# Mutating a minibinder against peptide deformylase

The target was peptide deformylase from Bacteroidota.

Target sequence: MALPVVVYGHPVLRKMSDEIDENYEGLEQLIEAMWETMYDSDGIGLAAPQIGKNIRLIVIDGDPLSDEFPELEGFKRVLINPIITEHGEDQCIESEGCLSLPGIREEVKRPKKITVEYENENFELVEEELDGFAARVVQHEYDHVEGKLFIDHLSPLKKRLLKGKLNAISKGKVDVRYRIKTA

Starting binder: QFNSKEDEERLERLFDIYEEYGEEGREEEFSQQVKEDFTYEQAVRLYRILLQYGNEEALELMDEVIEEMEAEQ

Predicted structure:
Amino acid sequence: MALPVVVYGHPVLRKMSDEIDENYEGLEQLIEAMWETMYDSDGIGLAAPQIGKNIRLIVIDGDPLSDEFPELEGFKRVLINPIITEHGEDQCIESEGCLSLPGIREEVKRPKKITVEYENENFELVEEELDGFAARVVQHEYDHVEGKLFIDHLSPLKKRLLKGKLNAISKGKVDVRYRIKTA
Amino acid sequence: QFNSKEDEERLERLFDIYEEYGEEGREEEFSQQVKEDFTYEQAVRLYRILLQYGNEEALELMDEVIEEMEAEQ
């Protein structure tokens, strides 16, 4: 069952997320709800803070974009307790949007390559070196479990330009087809 | 959309004016400073950028300034 998406202004989006272990009650059902929520909103990634849970849990399915970004073919992950351990020195600029900031799309500069460590659904440790748009999506979702939003990477000027839209979002003045939750 | 360094510099200046006068409710001083710093054509371009981004607070003040500048042609 799809859950409401928490939008800009809600305090949970600004909290550092807690680690979890295999004893977290209802984790399988939560992961299923997160997948359903992500697909229902046509997203390619979702972090637990975006559905009101302050835990280090991310789901990503980049496959729908694989025609444009071949590295996303079959790129489907559950990331538990993720930690980005290395950032490459080269930067790239990509257009980003977020289900929690509907109607906002901006170019964001981030490292082109990363190394991420996480636990999969079976709590097995995984280490991946990622580049391209796969690295981009993981970094975007990782921000959420760090209490960050992609707009935090924008220039002060861009933030000043977006102030009105952000205020409207925080009050639920948005036109989206998925359910939202405000503060 | 804006993509020039001149647009960025002018927009930064406009926001400085807005923060100094517009947020304080000093609308006449806001208008005066905008008219001193920008030509009509520049002010209209800044207005279009604000409109594109939905910056309602600055838009409201700029709408009045542009009407005044048009009347002063």
């Amino acid at each position: 069952m799809a859950l409401p998406v928490v939008v800009y202004g809600h305090p949970v989006l600004r909290k550092m997320s807690d680690e979890i272990d295999e004893n977290y009650e209802g984790l399988e059902q939560l992961i299923e709800a997160m997948w359903e929520t992500m697909y229902d909103s046509d997203g390619i990634g979702l972090a637990a803070p975006q559905i009101g849970k302050n835990i280090r849990l991310i789901v990503i399915d980049g496959d729908p974009l694989s025609d444009e970004f071949p590295e996303l073919e079959g790129f489907k992950r559950v990331l538990i307790n993720p930690i980005i351990t290395e950032h490459g020195e080269d930067q790239c600029i990509e257009s980003e949007g977020c289900l929690s900031l509907p109607g906002i799309r901006e170019e964001v500069k981030r490292p082109k390559k990363i190394t991420v460590e996480y636990e999969n659904e079976n709590f097995e440790l995984v280490e991946e070196e990622l580049d391209g748009f796969a690295a981009r999506v993981v970094q975007h979702e990782y921000d959420h479990v760090e209490g960050k939003l992609f707009i935090d990477h924008l220039s002060p000027l861009k933030k000043r330009l977006l102030k009105g839209k952000l205020n409207a979002i925080s009050k639920g003045k948005v036109d989206v087809r998925y359910r939202i939750k405000t503060a | 959309q804006f993509n020039s360094k001149e647009d960025e510099e002018r927009l930064e200046r406009l926001f400085d004016i807005y923060e100094e006068y517009g947020e304080e409710g000093r609308e006449e001083e806001f208008s005066q400073q905008v008219k001193e710093d920008f030509t009509y054509e520049q002010a209209v371009r800044l207005y279009r950028i604000l409109l594109q981004y939905g910056n309602e607070e600055a838009l409201e003040l700029m709408d009045e300034v542009i009407e005044e500048m048009e009347a002063e042609q």

All structures and changes in binding described here were computed predictions, and none was measured experimentally.

## Round 1: E12->D and E19->L

On the binder's helix 1, E12->D shortened an acidic side chain and E19->L made another hydrophobic. The starting design had no reliable placement on the target, so neither glutamate had assignable contacts. The predicted effect was negative. The variant could not be placed reliably either, leaving the result unexplained and the starting design as the current lead.

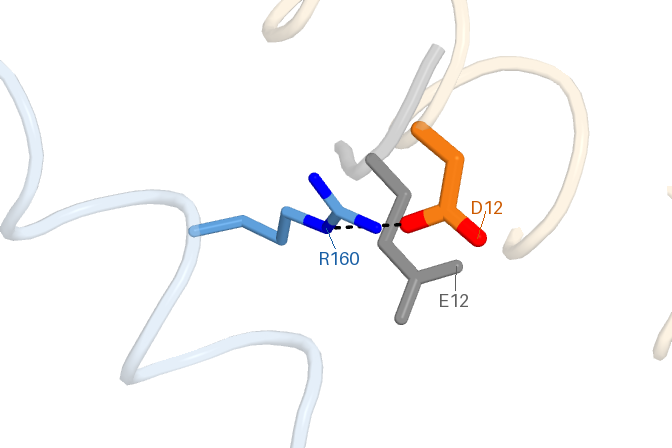
E12->D near target R160, with the old binder overlaid on the new pose, the old side chain gray, the new one orange and the target residue blue. Throughout, dashed lines are the polar contacts of just the one model drawn; the description keeps to bonds found in a majority of the models.

## Round 2: L11->R and N55->Q

L11->R added a positive charge to helix 1, and N55->Q lengthened a loop amide. Neither original residue had known partners. Predicted affinity decreased, and both mutations were dropped. There was still no dependable pose from which to infer a cause.

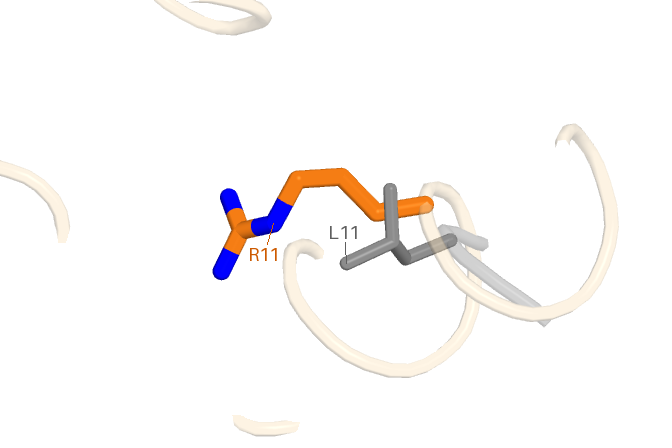
L11->R, with no target residue near enough to show.

## Round 3: N3->F and F15->L

N3->F put an aromatic ring in the binder's N-terminal loop, while F15->L replaced one on helix 1 with a smaller hydrophobic group. The old contacts were again unknown. Predicted affinity increased greatly, and this variant became the current lead.

The binder now had a well-defined pose. Its F3 lay against target L157, K158 and L161, and its L15 against R160 and L161. Covering the target's leucines and the hydrocarbon stems of its basic residues probably anchored the complex, although neither mutation could be credited alone.

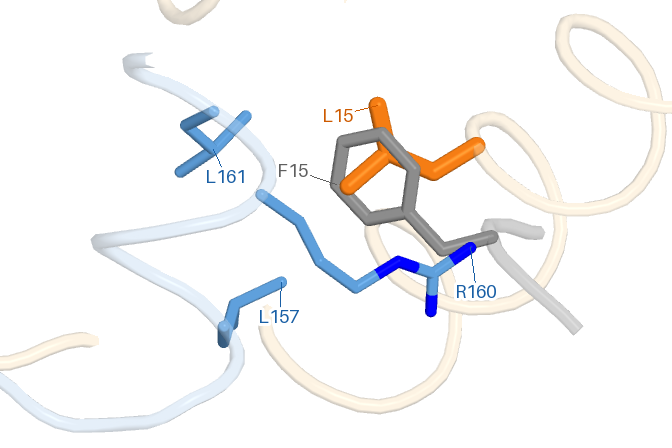
F15->L with target L157, R160 and L161.

## Round 4: D16->E and E19->K

Binder D16 and E19, on helix 1, both formed salt bridges with target R160. D16->E lengthened the first, and E19->K reversed the charge of the second. The predicted effect was strongly negative, and the pair was discarded.

The variant no longer docked with any certainty. A lysine facing R160 would plausibly turn attraction into repulsion, and the longer acid at position 16 may also have fitted poorly.

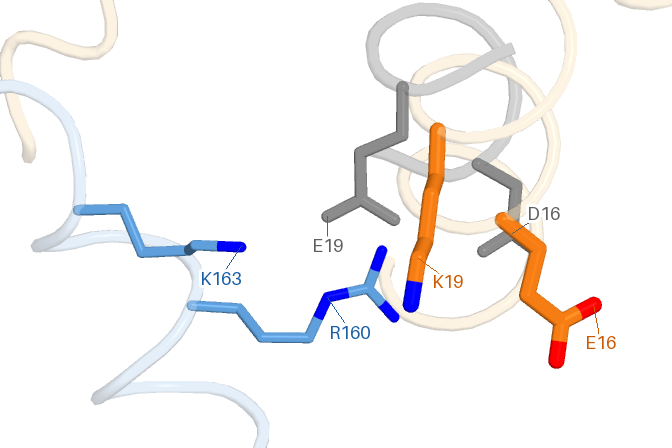
E19->K and D16->E with target R160 and K163.

## Round 5: Y53->F and N55->D

Y53->F removed the hydroxyl from a helix 3 ring that rested on target K158, L161 and L162. N55->D charged a loop residue that only grazed target G164. Predicted affinity rose, and both mutations joined the current lead.

F53 kept the same partners, while D55 settled against G164. A less polar ring may have suited the leucines, and an added acid may have complemented this lysine-rich stretch of the target.

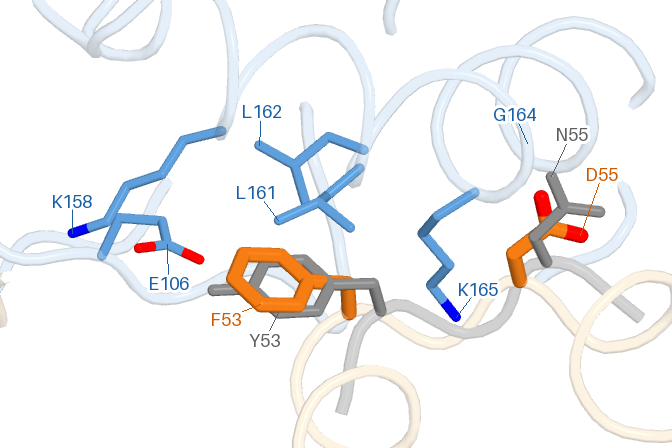
Y53->F and N55->D with target E106, K158, L161, L162, G164 and K165.

## Round 6: E20->K and A43->V

E20->K reversed a charge on helix 1, and A43->V added bulk to helix 3. Neither original residue touched the target consistently. Predicted affinity was essentially unchanged, so the current lead stayed.

The new residues found no lasting partners either. Elsewhere, binder E23 lost its salt bridge to target K163, suggesting that this pairing was dispensable.

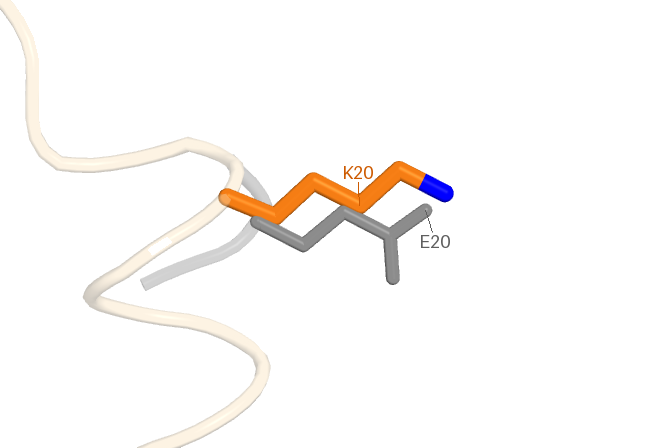
E20->K, with no target residue within drawing range.

## Round 7: E12->N and A58->L

E12->N neutralized a helix 1 residue that brushed target L157 and R160. A58->L enlarged a helix 4 residue with no persistent target contact. The pair had a negative predicted effect and was not kept.

N12 hydrogen-bonded to R160, and binder E19 gained packing against that arginine, while L58 stayed off the interface. However, binder Q1 lost its backbone hydrogen bond to target K158, F3 lost its packing on that lysine, and the E23 bridge to K163 opened. The lost charge and these wider shifts may have outweighed the gains.

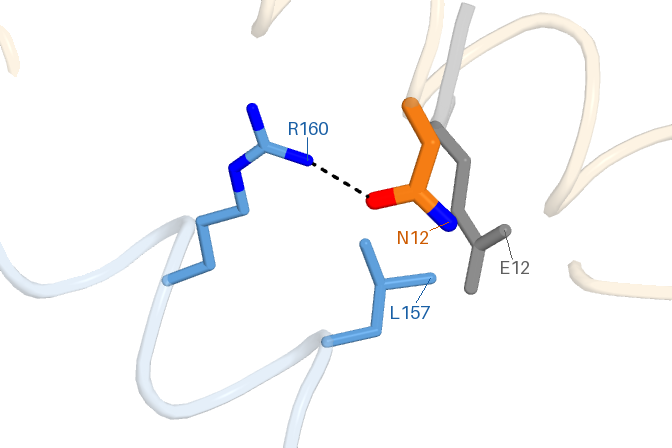
E12->N with target L157 and R160.

## Round 8: E8->D and F53->I

E8->D shortened a helix 1 side chain lying against target L157. F53->I replaced the ring covering target K158, L161 and L162 with a branched chain. Predicted affinity fell sharply, and the current lead was retained.

No trustworthy pose remained. Either smaller residue might have failed to reach its partners, but their effects could not be separated.

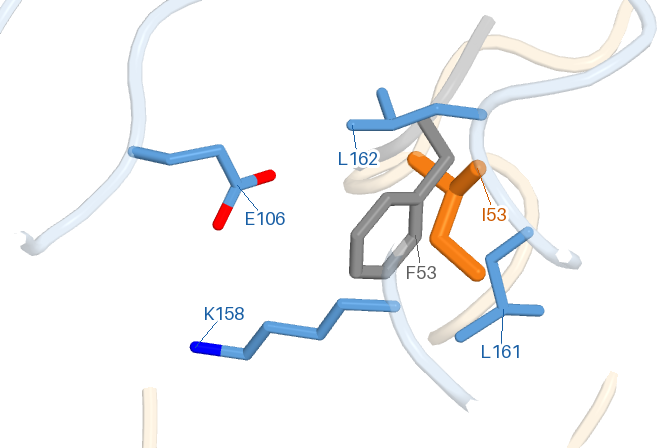
F53->I with target E106, K158, L161 and L162, the variant overlaid on the earlier design's pose.

## Round 9: E12->D and L15->M

On helix 1, E12->D shortened the acid that skimmed target L157 and R160. L15->M put a longer, more flexible chain where leucine met target R160 and L161. A large decrease in predicted affinity followed, and neither mutation was adopted.

M15 kept both partners, D12 made a salt bridge and a backbone hydrogen bond with R160, and binder E19 gained a bridge to target K163. These contacts did not explain the loss: extra polar interactions were no guarantee of a better prediction.

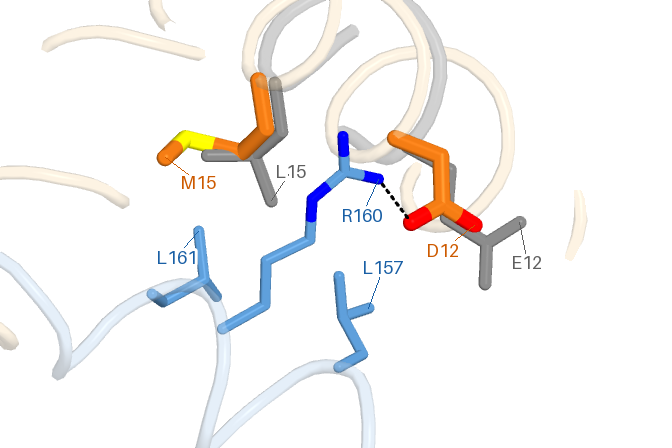
L15->M and E12->D with target L157, R160 and L161.

## Round 10: L50->V and A58->L

L50->V trimmed a helix 3 residue in marginal contact with target L161. A58->L again enlarged the helix 4 alanine, which had no regular target partner. The predicted effect was positive, making this the current lead.

V50 still only grazed L161, and L58 remained off the interface, so direct contacts offered no explanation. Packing within the binder may have improved. Since A58->L had also appeared in an unfavorable pair, its own contribution was uncertain.

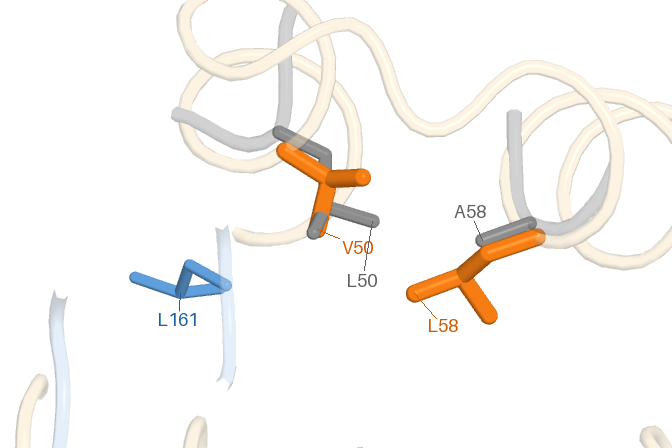
L50->V and A58->L with target L161.

## Round 11: E8->I and D16->E

E8->I made the helix 1 residue beside target L157 hydrophobic, and D16->E extended an acid bridged to target R160. Predicted affinity decreased steeply, and the variant was set aside.

I8 still met L157, but E16 hardly reached R160. Binder Q1 lost its hydrogen bond to K158, and E12 lost the L157 packing and R160 salt bridge it made in the current lead. Together with round 4, this suggested that the acids around R160 depended on aspartate's length at position 16, though D16->E was never tested alone.

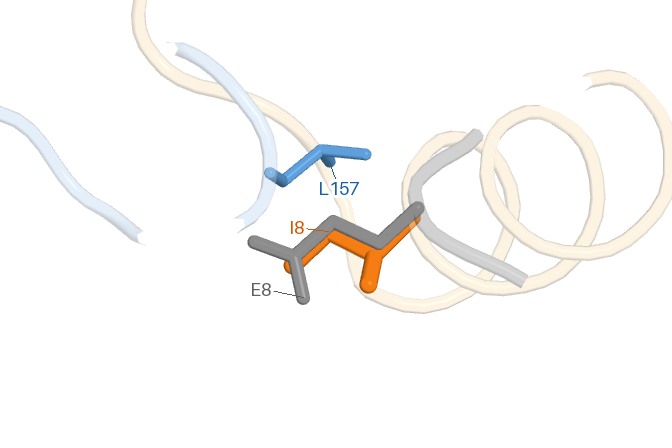
E8->I with target L157.

## Round 12: F3->Y and F53->Q

F3->Y added a hydroxyl to the loop ring touching target L157, K158 and L161. F53->Q substituted an amide for the helix 3 ring on K158, L161 and L162. The predicted effect was markedly negative, so both phenylalanines stayed.

Each new residue retained only L161. Binder E12 also lost its L157 packing and R160 bridge, and E23 its K163 bridge. The more polar side chains were probably poorer covers for the leucine patch.

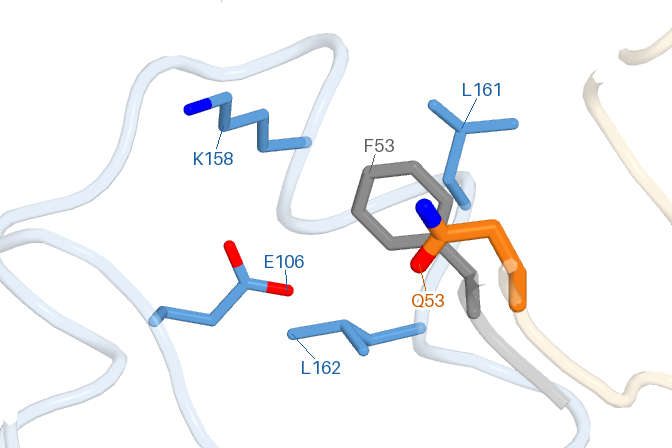
F53->Q with target E106, K158, L161 and L162.

## Round 13: E23->V and F53->W

E23->V removed the helix 1 acid paired with target K163, while F53->W enlarged the ring on target K158, L161 and L162. Predicted affinity dropped far below that of the current lead, which was kept.

V23 had no stable partner, and W53 touched target E106, L161 and L162. Packing was lost between binder F3 and target K158, L11 and L161, and D55 and G164. Because the E23 bridge had seemed dispensable in round 6, crowding by tryptophan was the likelier cause, though valine may also have destabilized the helix.

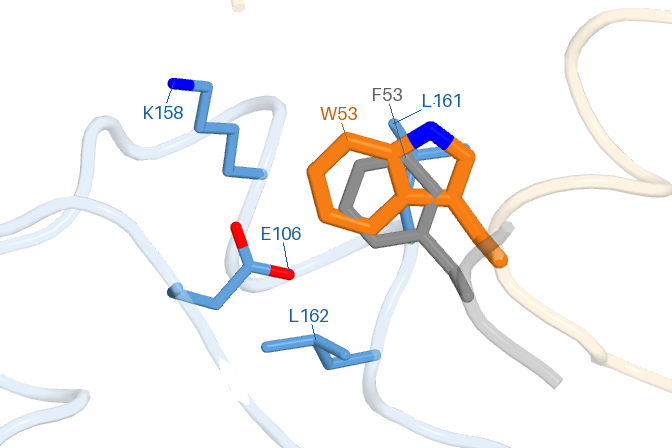
F53->W with target E106, K158, L161 and L162.

## Round 14: E12->N and D55->N

E12->N and D55->N each replaced an acid with an amide. Binder E12 had packed against target L157 and bridged to R160, while loop residue D55 lay on G164. Predicted affinity declined, and the acids were retained.

N12 made only a hydrogen bond to R160, and N55 still contacted G164. Weaker attraction to the basic target helix was a plausible reason.

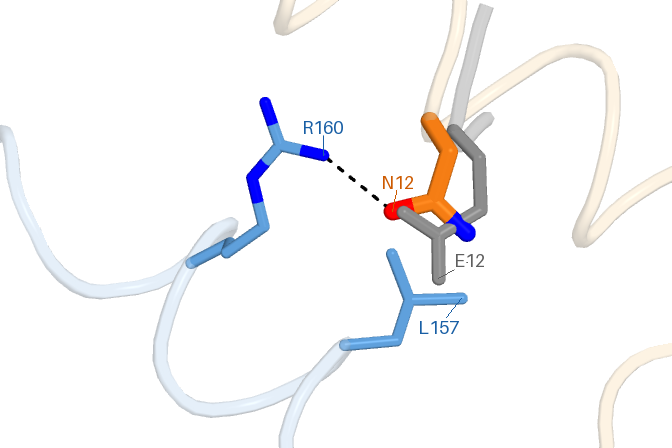
E12->N beside target L157 and R160.

## Round 15: F3->I and L11->V

F3->I and L11->V made two hydrophobic residues smaller. Loop residue F3 had covered target L157, K158 and L161, and L11 on helix 1 had met L157 and L161. The predicted effect was about neutral, and the current lead stood.

V11 kept both partners, whereas I3 merely brushed L161 and binder E12 lost its R160 bridge. The contacts did not reveal why these losses were tolerated.

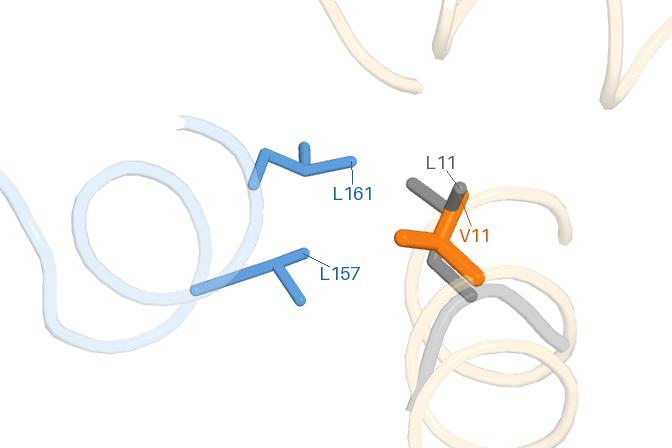
L11->V with target L157 and L161.

## The resulting design

The best design came from round 10 and carried N3->F, F15->L, L50->V, Y53->F, N55->D and A58->L. Its interface was confidently modelled, and its predicted affinity was far above that of the start.

Final binder: QFFSKEDEERLERLLDIYEEYGEEGREEEFSQQVKEDFTYEQAVRLYRIVLQFGDEELLELMDEVIEEMEAEQ

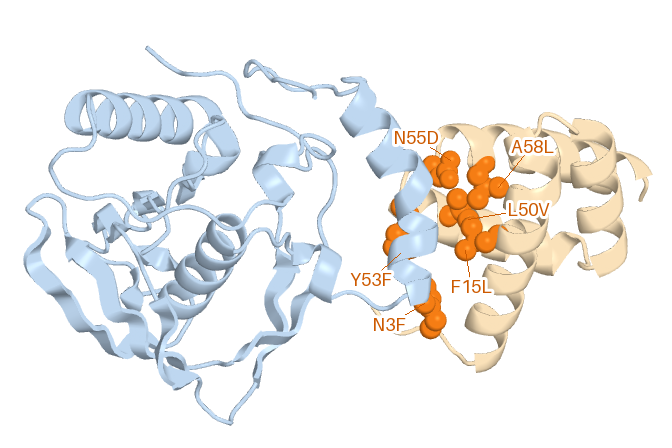
The whole final complex, with the target pale blue, the binder pale orange and side chains that differ from the start as orange spheres.

## What this target wants from a binder

The predictions favored a hydrophobic patch edged with acids, matching the leucines and basic residues of the target helix from L157 to K165. Binder F3, L11, L15 and F53 covered target L157, L161 and L162, helped by E8 and E12 against L157. Positions 3 and 11 together tolerated smaller hydrophobic residues. The best designs had leucine at 15 and phenylalanine at 53, while every variant with isoleucine, glutamine or tryptophan at 53 fared much worse.

Around that patch, the predictions favored binder E12, D16 and E19 facing target R160, and D55 beside G164. Q1 added a backbone hydrogen bond to K158, and E23 an apparently optional bridge to K163. Changes to avoid included neutralizing, reversing or resizing the acids around R160, replacing E8, and making the central rings more polar. Because all mutations came in pairs, these single-position preferences remained inferences.